Designing a minibinder against a DUF2147 protein

The target is a DUF2147 domain-containing protein from Hyphomicrobiales.

Target sequence: MIDLLASSIVAVFTGLLSGPSAMATPFGIWQRADAQIEARFYPCGDKLCARVTAAKDKTARVRSGTALIQSAAKTGHNMWEGPVLDIDSSRTVAGVITLQGSETLSLKGCTATVFCRIDTWHRVK

Starting binder sequence: MDDFELVDEMEKDAKKNPKYAKVFERLKRYFKENNIEDIGKFPGALSGLMAYYRKMKEIAKKQ

Structure prediction before any mutation:
Amino acid sequence: MIDLLASSIVAVFTGLLSGPSAMATPFGIWQRADAQIEARFYPCGDKLCARVTAAKDKTARVRSGTALIQSAAKTGHNMWEGPVLDIDSSRTVAGVITLQGSETLSLKGCTATVFCRIDTWHRVK
Amino acid sequence: MDDFELVDEMEKDAKKNPKYAKVFERLKRYFKENNIEDIGKFPGALSGLMAYYRKMKEIAKKQ
Repeated sequence: MIDLLASSIVAVFTGLLSGPSAMATPFGIWQRADAQIEARFYPCGDKLCARVTAAKDKTARVRSGTALIQSAAKTGHNMWEGPVLDIDSSRTVAGVITLQGSETLSLKGCTATVFCRIDTWHRVK
Repeated sequence: MDDFELVDEMEKDAKKNPKYAKVFERLKRYFKENNIEDIGKFPGALSGLMAYYRKMKEIAKKQ
């Protein structure tokens, strides 16, 4: 009986404090879903920045140190916007970064306003 | 050729002629109205975008 009551109270507080959107951060080490690219996401002032930390294909158009996100402004709950490097085309495009829980990040890059590509990233650390 | 490179080339080509610009704007409207959020999810997107743009340009030439 005591364990049931304690579990209920803890679950309520944990749910309120541990809401995925409210507790999640974009900062850390992330890997693109194809496992070819890792990047560090970090604060740069009040903005979001990211740099490639590892790339599997040395002949790829990106390498460690490449700026993936140079300065993305927070535009909403778990959302940032700014120029991003579209790795596959090596073009800087309009980017939207969306944190989808603590372990998943969507990086959307668009050219000519409406033509978009979405990359899913997963947290490493 | 990457899809984003193709789109950028079409946009540049569309700026050369107002009739082609109207075709490109129709392509953009189609994508927006149909909520096409990720062109990477469409097999043959590169070829399809090129074919559509070229076909609509031919139609526009007749106007």

None of these binders has been made or tested, so every structure and binding outcome is a computed prediction.

1. Q: How does the starting binder fare with the loop mutations p.Glu37Ser and p.Ile39Phe? A: It is a far poorer predicted binder, with no reliable pose. Originally, Glu37 only grazes the target, while Ile39 forms a backbone hydrogen bond with target Cys116. A bulky ring may disturb that pairing, though either mutation could be responsible.

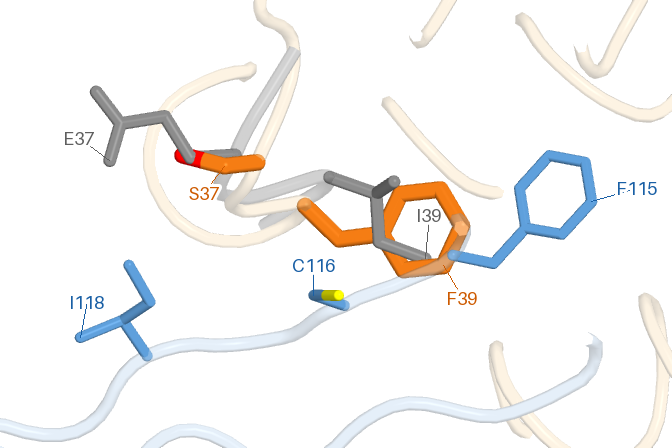
Binder p.Ile39Phe and p.Glu37Ser near target Phe115, Cys116 and Ile118, with old side chains gray, new ones orange and target residues blue. Throughout, dashed lines are the polar contacts of just the one model drawn; some don't hold up in repeat predictions, and the text doesn't count them.

2. Q: What follows from p.Glu11Tyr in helix 1 with p.Ile39Pro? A: The variant ranks far lower and cannot be placed with confidence. Binder Glu11 has little contact to lose, just brushing target Ala112. Proline lacks a backbone NH and restricts the chain, so it plausibly upsets the bond to target Cys116.

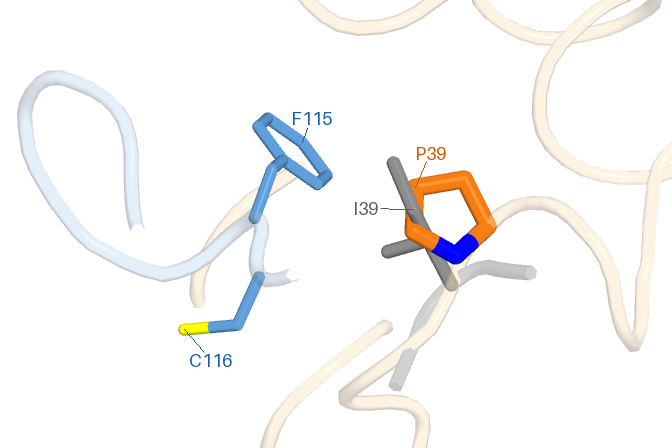
Binder p.Ile39Pro beside target Phe115 and Cys116.

3. Q: What do p.Phe4Tyr in helix 1 and p.Glu37Tyr do? A: Predicted binding is far weaker, and the pose is uncertain. Binder Phe4 nestles among target Asp86, Val93, Gly109, Thr111 and Phe115 through Arg117. An added hydroxyl may fit poorly in this enclosed site, but the loop mutation is not tested separately.

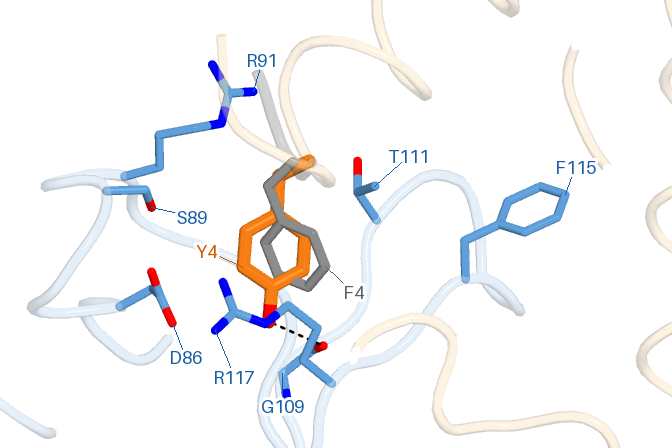
Binder p.Phe4Tyr among target residues including Asp86, Thr111, Phe115 and Arg117.

4. Q: How do p.Phe24His and p.Phe31Arg, both in helix 2, affect the binder? A: It ranks far lower, without a dependable pose. The two original rings cover target Phe115, with Phe24 also reaching target Ala112 and Phe31 target Val114. This nonpolar patch probably suits polar or charged replacements poorly.

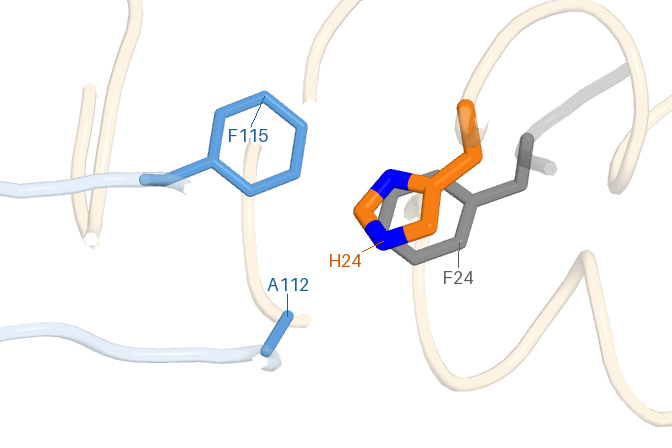
Binder p.Phe24His, overlaid on the earlier pose, near target Ala112 and Phe115.

5. Q: What happens with p.Phe4Ile and p.Val7Ala in helix 1? A: This is a better predicted binder and becomes the working design. Ile4 keeps target Asp86, Thr111, Cys116 and Arg117, adds Ser89, and gives up Val93, Gly109 and Phe115. Ala7 retains target Phe115 but leaves Thr111. Elsewhere, binder Glu9 gains a salt bridge to target Arg91 and binder Lys28 reaches target Ala112, while binder Asp8 stops packing against Arg91. Smaller side chains may let the helix settle more comfortably, though neither mutation earns the credit alone.

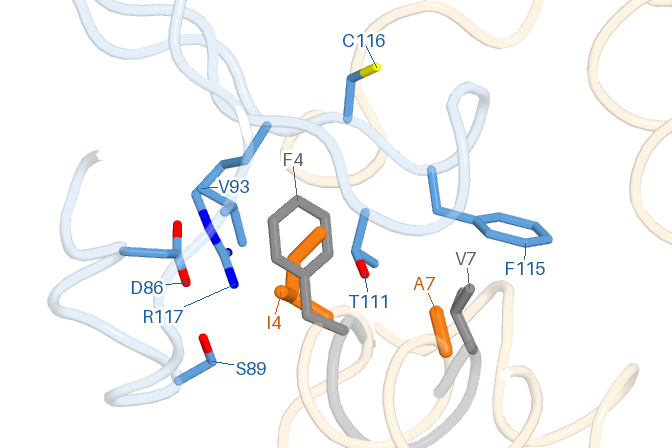
Binder p.Phe4Ile and p.Val7Ala with target residues including Asp86, Ser89, Thr111 and Phe115.

6. Q: How does the working design respond to p.Asp2Tyr, near its N-terminus, and p.Lys28Gln in helix 2? A: It is predicted to bind far more weakly, and no clear pose emerges. Binder Asp2, although close to the like-charged target Asp86, forms a salt bridge with target Arg117 that tyrosine cannot make. Binder Lys28 lies across target Ala112, Val114 and Phe115, which a shorter, neutral glutamine may cover less well.

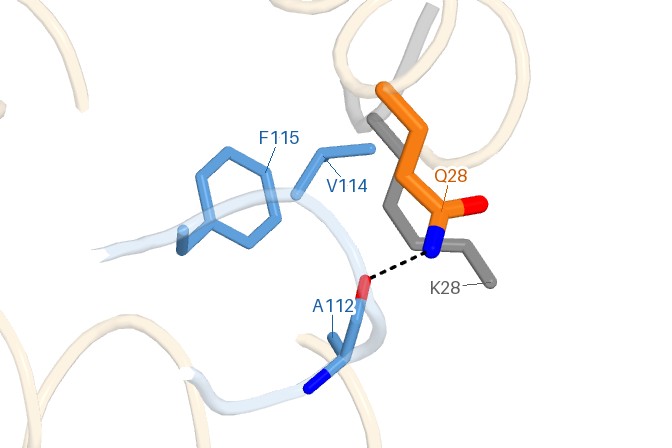
Binder p.Lys28Gln near target Ala112, Val114 and Phe115.

7. Q: What is the effect of p.Ala7Leu with p.Glu9Tyr in helix 1? A: The variant ranks lower. Leu7 touches target Phe115 just as alanine does, while Tyr9 loses the salt bridge to target Arg91 and finds no lasting partner. Binder Ile4 and Ile39 gain packing, but binder Lys28 leaves target Ala112 and binder Phe31 leaves target Val114. The missing charge pair is a plausible cost.

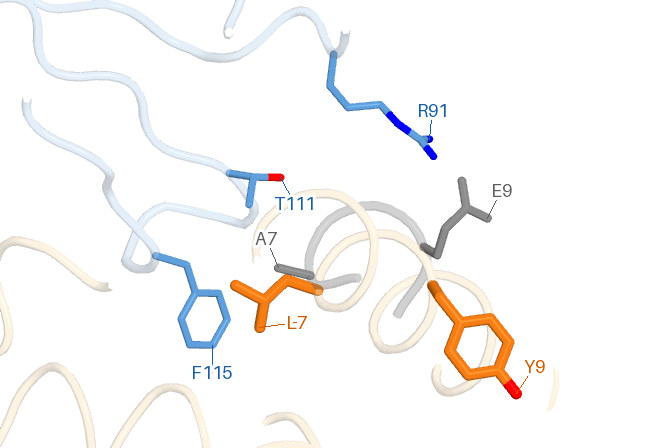
Binder p.Ala7Leu and p.Glu9Tyr with target Arg91, Thr111 and Phe115.

8. Q: What comes of p.Glu5Asp in helix 1 and p.Asp38Lys in the loop? A: Predicted binding is far weaker, with no trustworthy pose. Binder Glu5 pairs with target Arg91, which a shorter acid may struggle to reach. Binder Asp38 hydrogen-bonds to the backbone of target Ile118, and lysine would bring a positive charge near target Arg117.

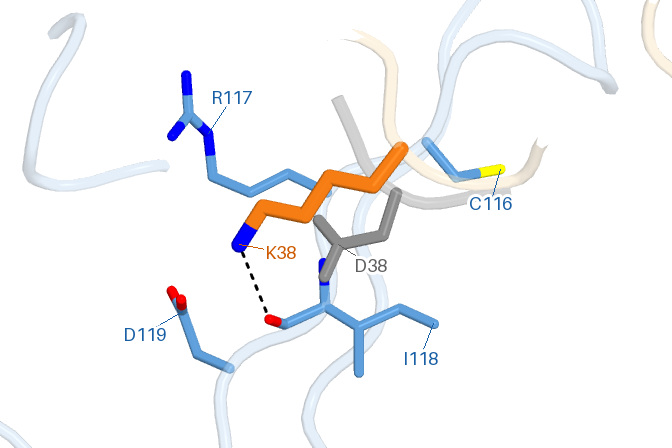
Binder p.Asp38Lys beside target Cys116, Arg117, Ile118 and Asp119.

9. Q: Where do p.Lys32Ile in helix 2 and p.Lys55Glu in helix 3 leave the binder? A: It ranks higher, and both mutations enter the working design. Neither lysine has a steady target contact. Ile32 now rests on target Val114, a natural nonpolar match, while Glu55 still has no steady partner. Binder Glu5 also gains a salt bridge to target Arg61, although the Lys28 contact with target Ala112 and the Phe31 contact with target Val114 disappear. The new packing may explain the gain, but the shift in charge could contribute.

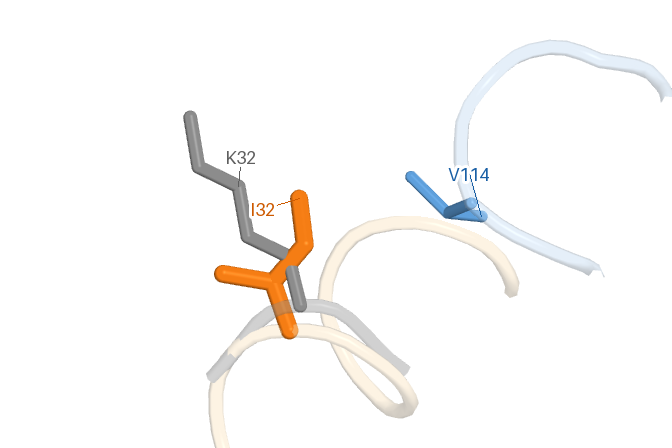
Binder p.Lys32Ile beside target Val114.

10. Q: How do p.Glu11Phe and p.Asp13Glu in helix 1 perform? A: They give a far poorer predicted binder whose pose is unresolved. Binder Glu11 by now rests against target Ala112, while binder Asp13 has no steady contact. Suspicion falls on the less conservative change, at position 11, though the contacts offer no clear mechanism.

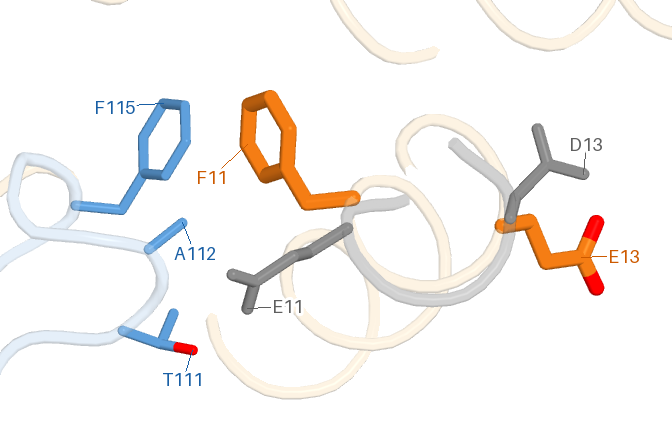
Binder p.Glu11Phe and p.Asp13Glu, overlaid on the earlier pose, near target Thr111, Ala112 and Phe115.

11. Q: What if p.Glu11Phe is paired with p.Glu9Ile? A: The variant ranks far lower and lacks a reliable pose. Isoleucine cannot reproduce the salt bridge from binder Glu9 to target Arg91. Both Phe11 variants fare badly, which suggests, without proving, that this mutation is itself costly.

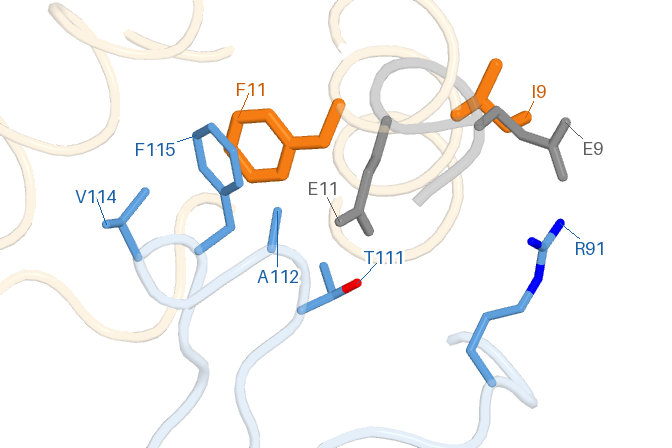
Binder p.Glu9Ile and p.Glu11Phe, overlaid on the earlier pose, near target Arg91, Ala112 and Phe115.

12. Q: What do p.Leu27Gln and p.Ile32Leu in helix 2 do? A: The variant is predicted to bind more weakly. Leu32 preserves the contact with target Val114, but Gln27 only skims target Phe115, against which Leu27 packs. Losing nonpolar cover on that ring is the likelier cause.

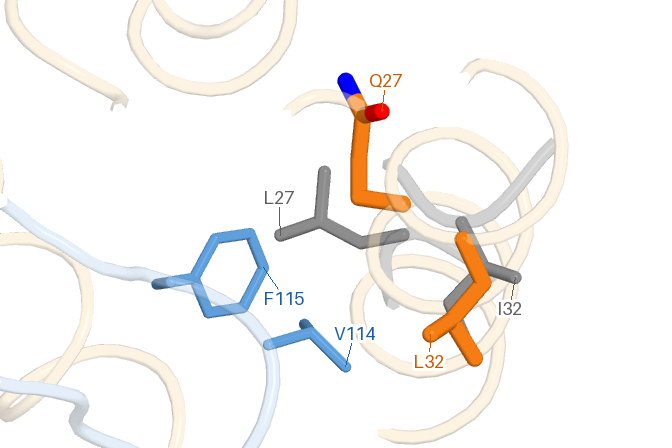
Binder p.Ile32Leu and p.Leu27Gln with target Val114 and Phe115.

13. Q: How does the binder fare with p.Ile4Val and the loop mutation p.Ile36Met? A: It ranks far lower and cannot be positioned confidently. Binder Ile4 now touches target Asp86, Ser89 and Phe115 through Arg117, whereas binder Ile36 merely grazes target Val114. Valine may underfill the site, so the earlier gain with isoleucine does not mean that smaller is always better. Methionine could also be at fault.

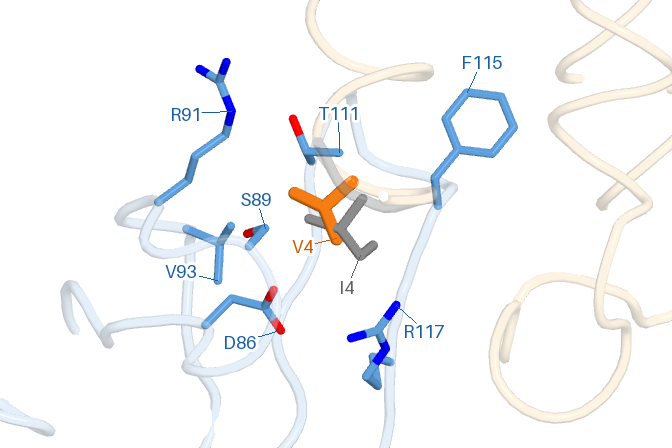
Binder p.Ile4Val among target residues including Asp86, Ser89, Phe115 and Arg117.

14. Q: What results from p.Asp8Glu and p.Glu11Trp in helix 1? A: This is a poorer predicted binder. Glu8 keeps the salt bridge to target Arg91 and the hydrogen bond to target Thr111, and adds packing on both. Trp11 still touches target Ala112, so a large ring can fit there. However, binder Glu5 loses its bridge to target Arg61 and binder Glu9 its packing on Arg91, losses that may outweigh the additions.

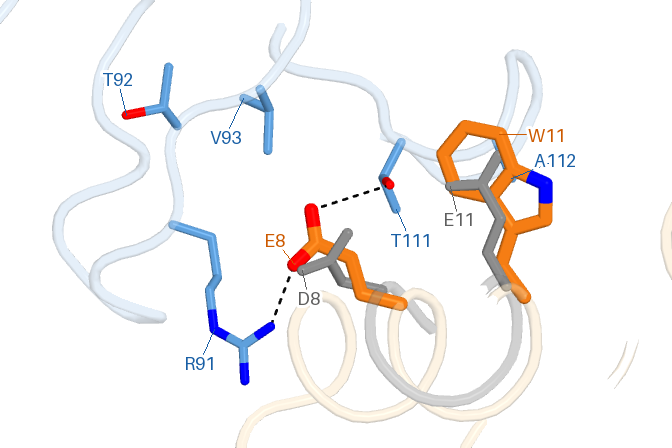
Binder p.Asp8Glu and p.Glu11Trp with target residues including Arg91, Thr111 and Ala112.

15. Q: What is the outcome of p.Asp38Glu with p.Leu46Met in helix 3? A: The variant is predicted to bind more tightly and becomes the working design. Glu38 stays against target Ile118 but gives up the hydrogen bond to its backbone and the packing on target Arg117. Position 46 has no steady target contact before or after. Elsewhere, binder Asp3 gains a salt bridge to Arg117, binder Phe31 returns to target Val114, and binder Asp8 replaces Glu9 in packing on target Arg91. The benefit seems indirect and cannot be assigned to one mutation.

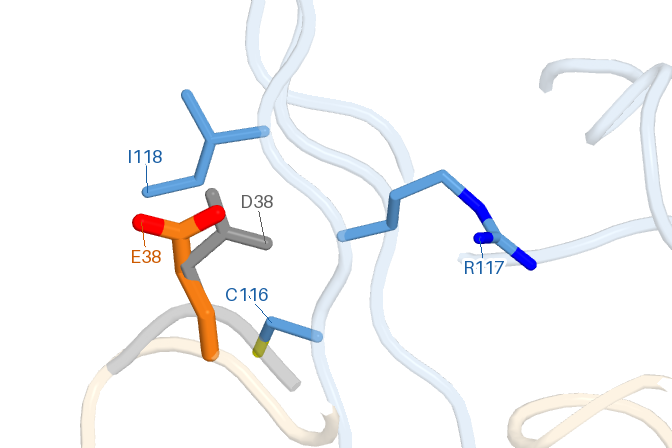
Binder p.Asp38Glu beside target Cys116, Arg117 and Ile118.

16. Q: How does the working design respond to p.Asp8His and p.Lys28Phe? A: Predicted binding is far weaker, leaving the pose in doubt. Histidine removes the negative charge with which binder Asp8 engages target Arg91, and may disturb its hydrogen bond to target Thr111. A rigid ring may also follow target Val114 and Phe115 less well than the flexible binder Lys28.

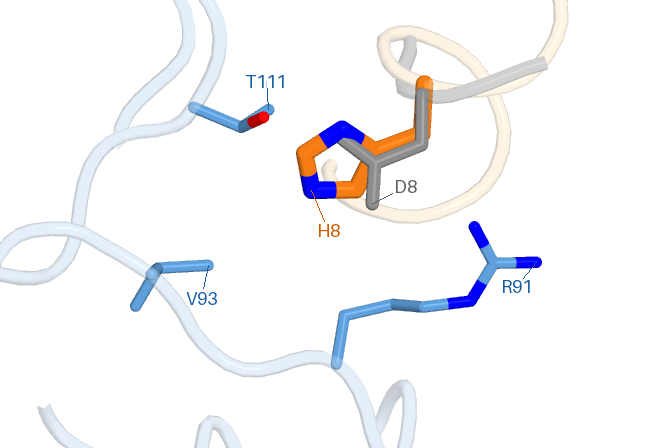
Binder p.Asp8His, overlaid on the earlier pose, near target Arg91, Val93 and Thr111.

17. Q: What happens with p.Phe31Val and p.Ile39Tyr? A: The variant ranks far lower, with no dependable pose. Valine is nonpolar but probably too short to replace binder Phe31 over target Val114 and Phe115. Binder Ile39 now packs on Phe115 as well as bonding to target Cys116, and tyrosine may crowd that spot.

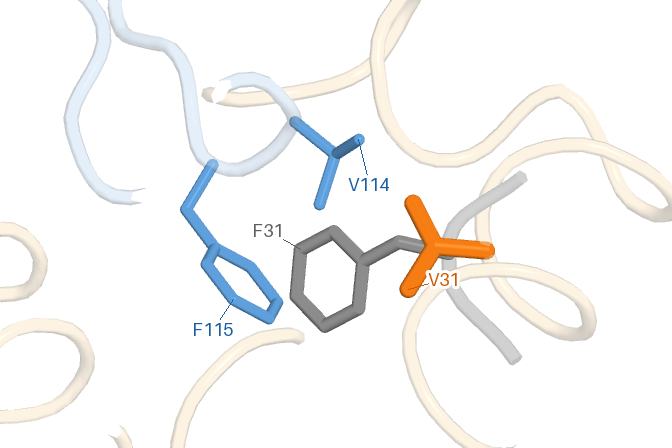
Binder p.Phe31Val near target Val114 and Phe115.

18. Q: What do p.Glu11Val and p.Lys28Val do together? A: They make a far poorer predicted binder with an uncertain pose. Binder Glu11 reaches target Ala112, and binder Lys28 spans target Val114 and Phe115. Valine is shorter than both, uncharged and less suited to helices, any of which might matter.

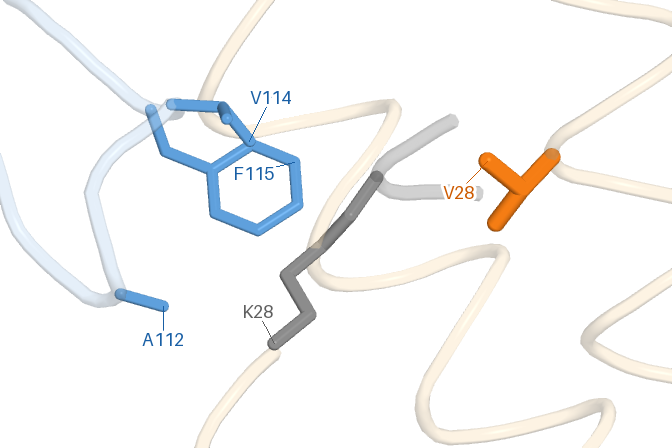
Binder p.Lys28Val, overlaid on the earlier pose, near target Ala112, Val114 and Phe115.

19. Q: What follows from p.Asp3Lys in helix 1 and p.Glu38Gln? A: The variant is predicted to bind far more weakly, and no clear pose emerges. Lysine replaces binder Asp3's salt bridge to target Arg117 with a likely repulsion. Glutamine could in principle pack on target Ile118 as binder Glu38 does, but it removes another negative charge near that arginine.

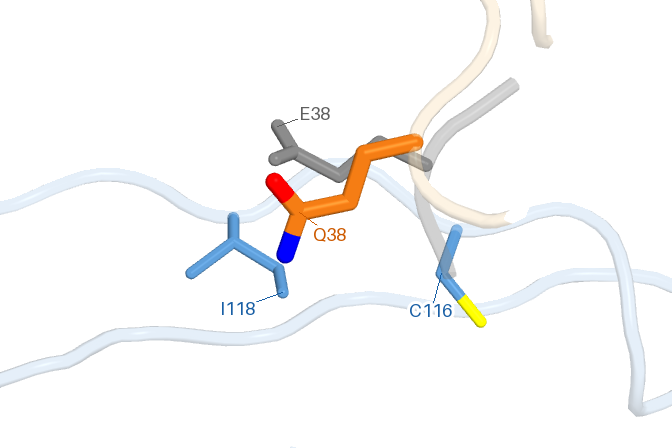
Binder p.Glu38Gln beside target Cys116 and Ile118.

The best design overall is variant 15, carrying p.Phe4Ile, p.Val7Ala, p.Lys32Ile, p.Asp38Glu, p.Leu46Met and p.Lys55Glu. It ranks far higher than the starting binder, and its interface is predicted with confidence.

Final binder sequence: MDDIELADEMEKDAKKNPKYAKVFERLKRYFIENNIEEIGKFPGAMSGLMAYYREMKEIAKKQ

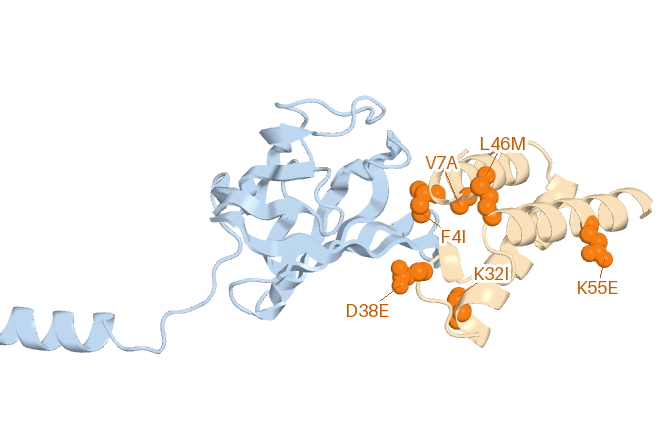
The final complex, with the target pale blue, the binder pale orange and side chains that differ from the start as orange spheres.

Because every variant changes two residues, preferences at single positions remain inferences. The predictions favor acidic side chains facing the target's arginines: binder Asp2 and Asp3 for Arg117, and Glu5, Asp8 and Glu9 for Arg91, with Asp8 also hydrogen-bonding to target Thr111. They favor nonpolar cover over target Ala112, Val114 and Phe115, supplied by binder Phe24, Leu27, Phe31, Ile32 and the long chain of Lys28, with Glu11 alongside Ala112.

On the binder, they also favor a medium-sized isoleucine at position 4 paired with a small alanine at 7, an acid at 38 against target Ile118, and Ile39 with its backbone bonded to target Cys116. They weigh against removing or reversing the interface's negative charges, placing polar or short side chains at binder positions 24, 27 and 31, replacing Glu11 or Lys28, and putting proline or an aromatic ring at 39.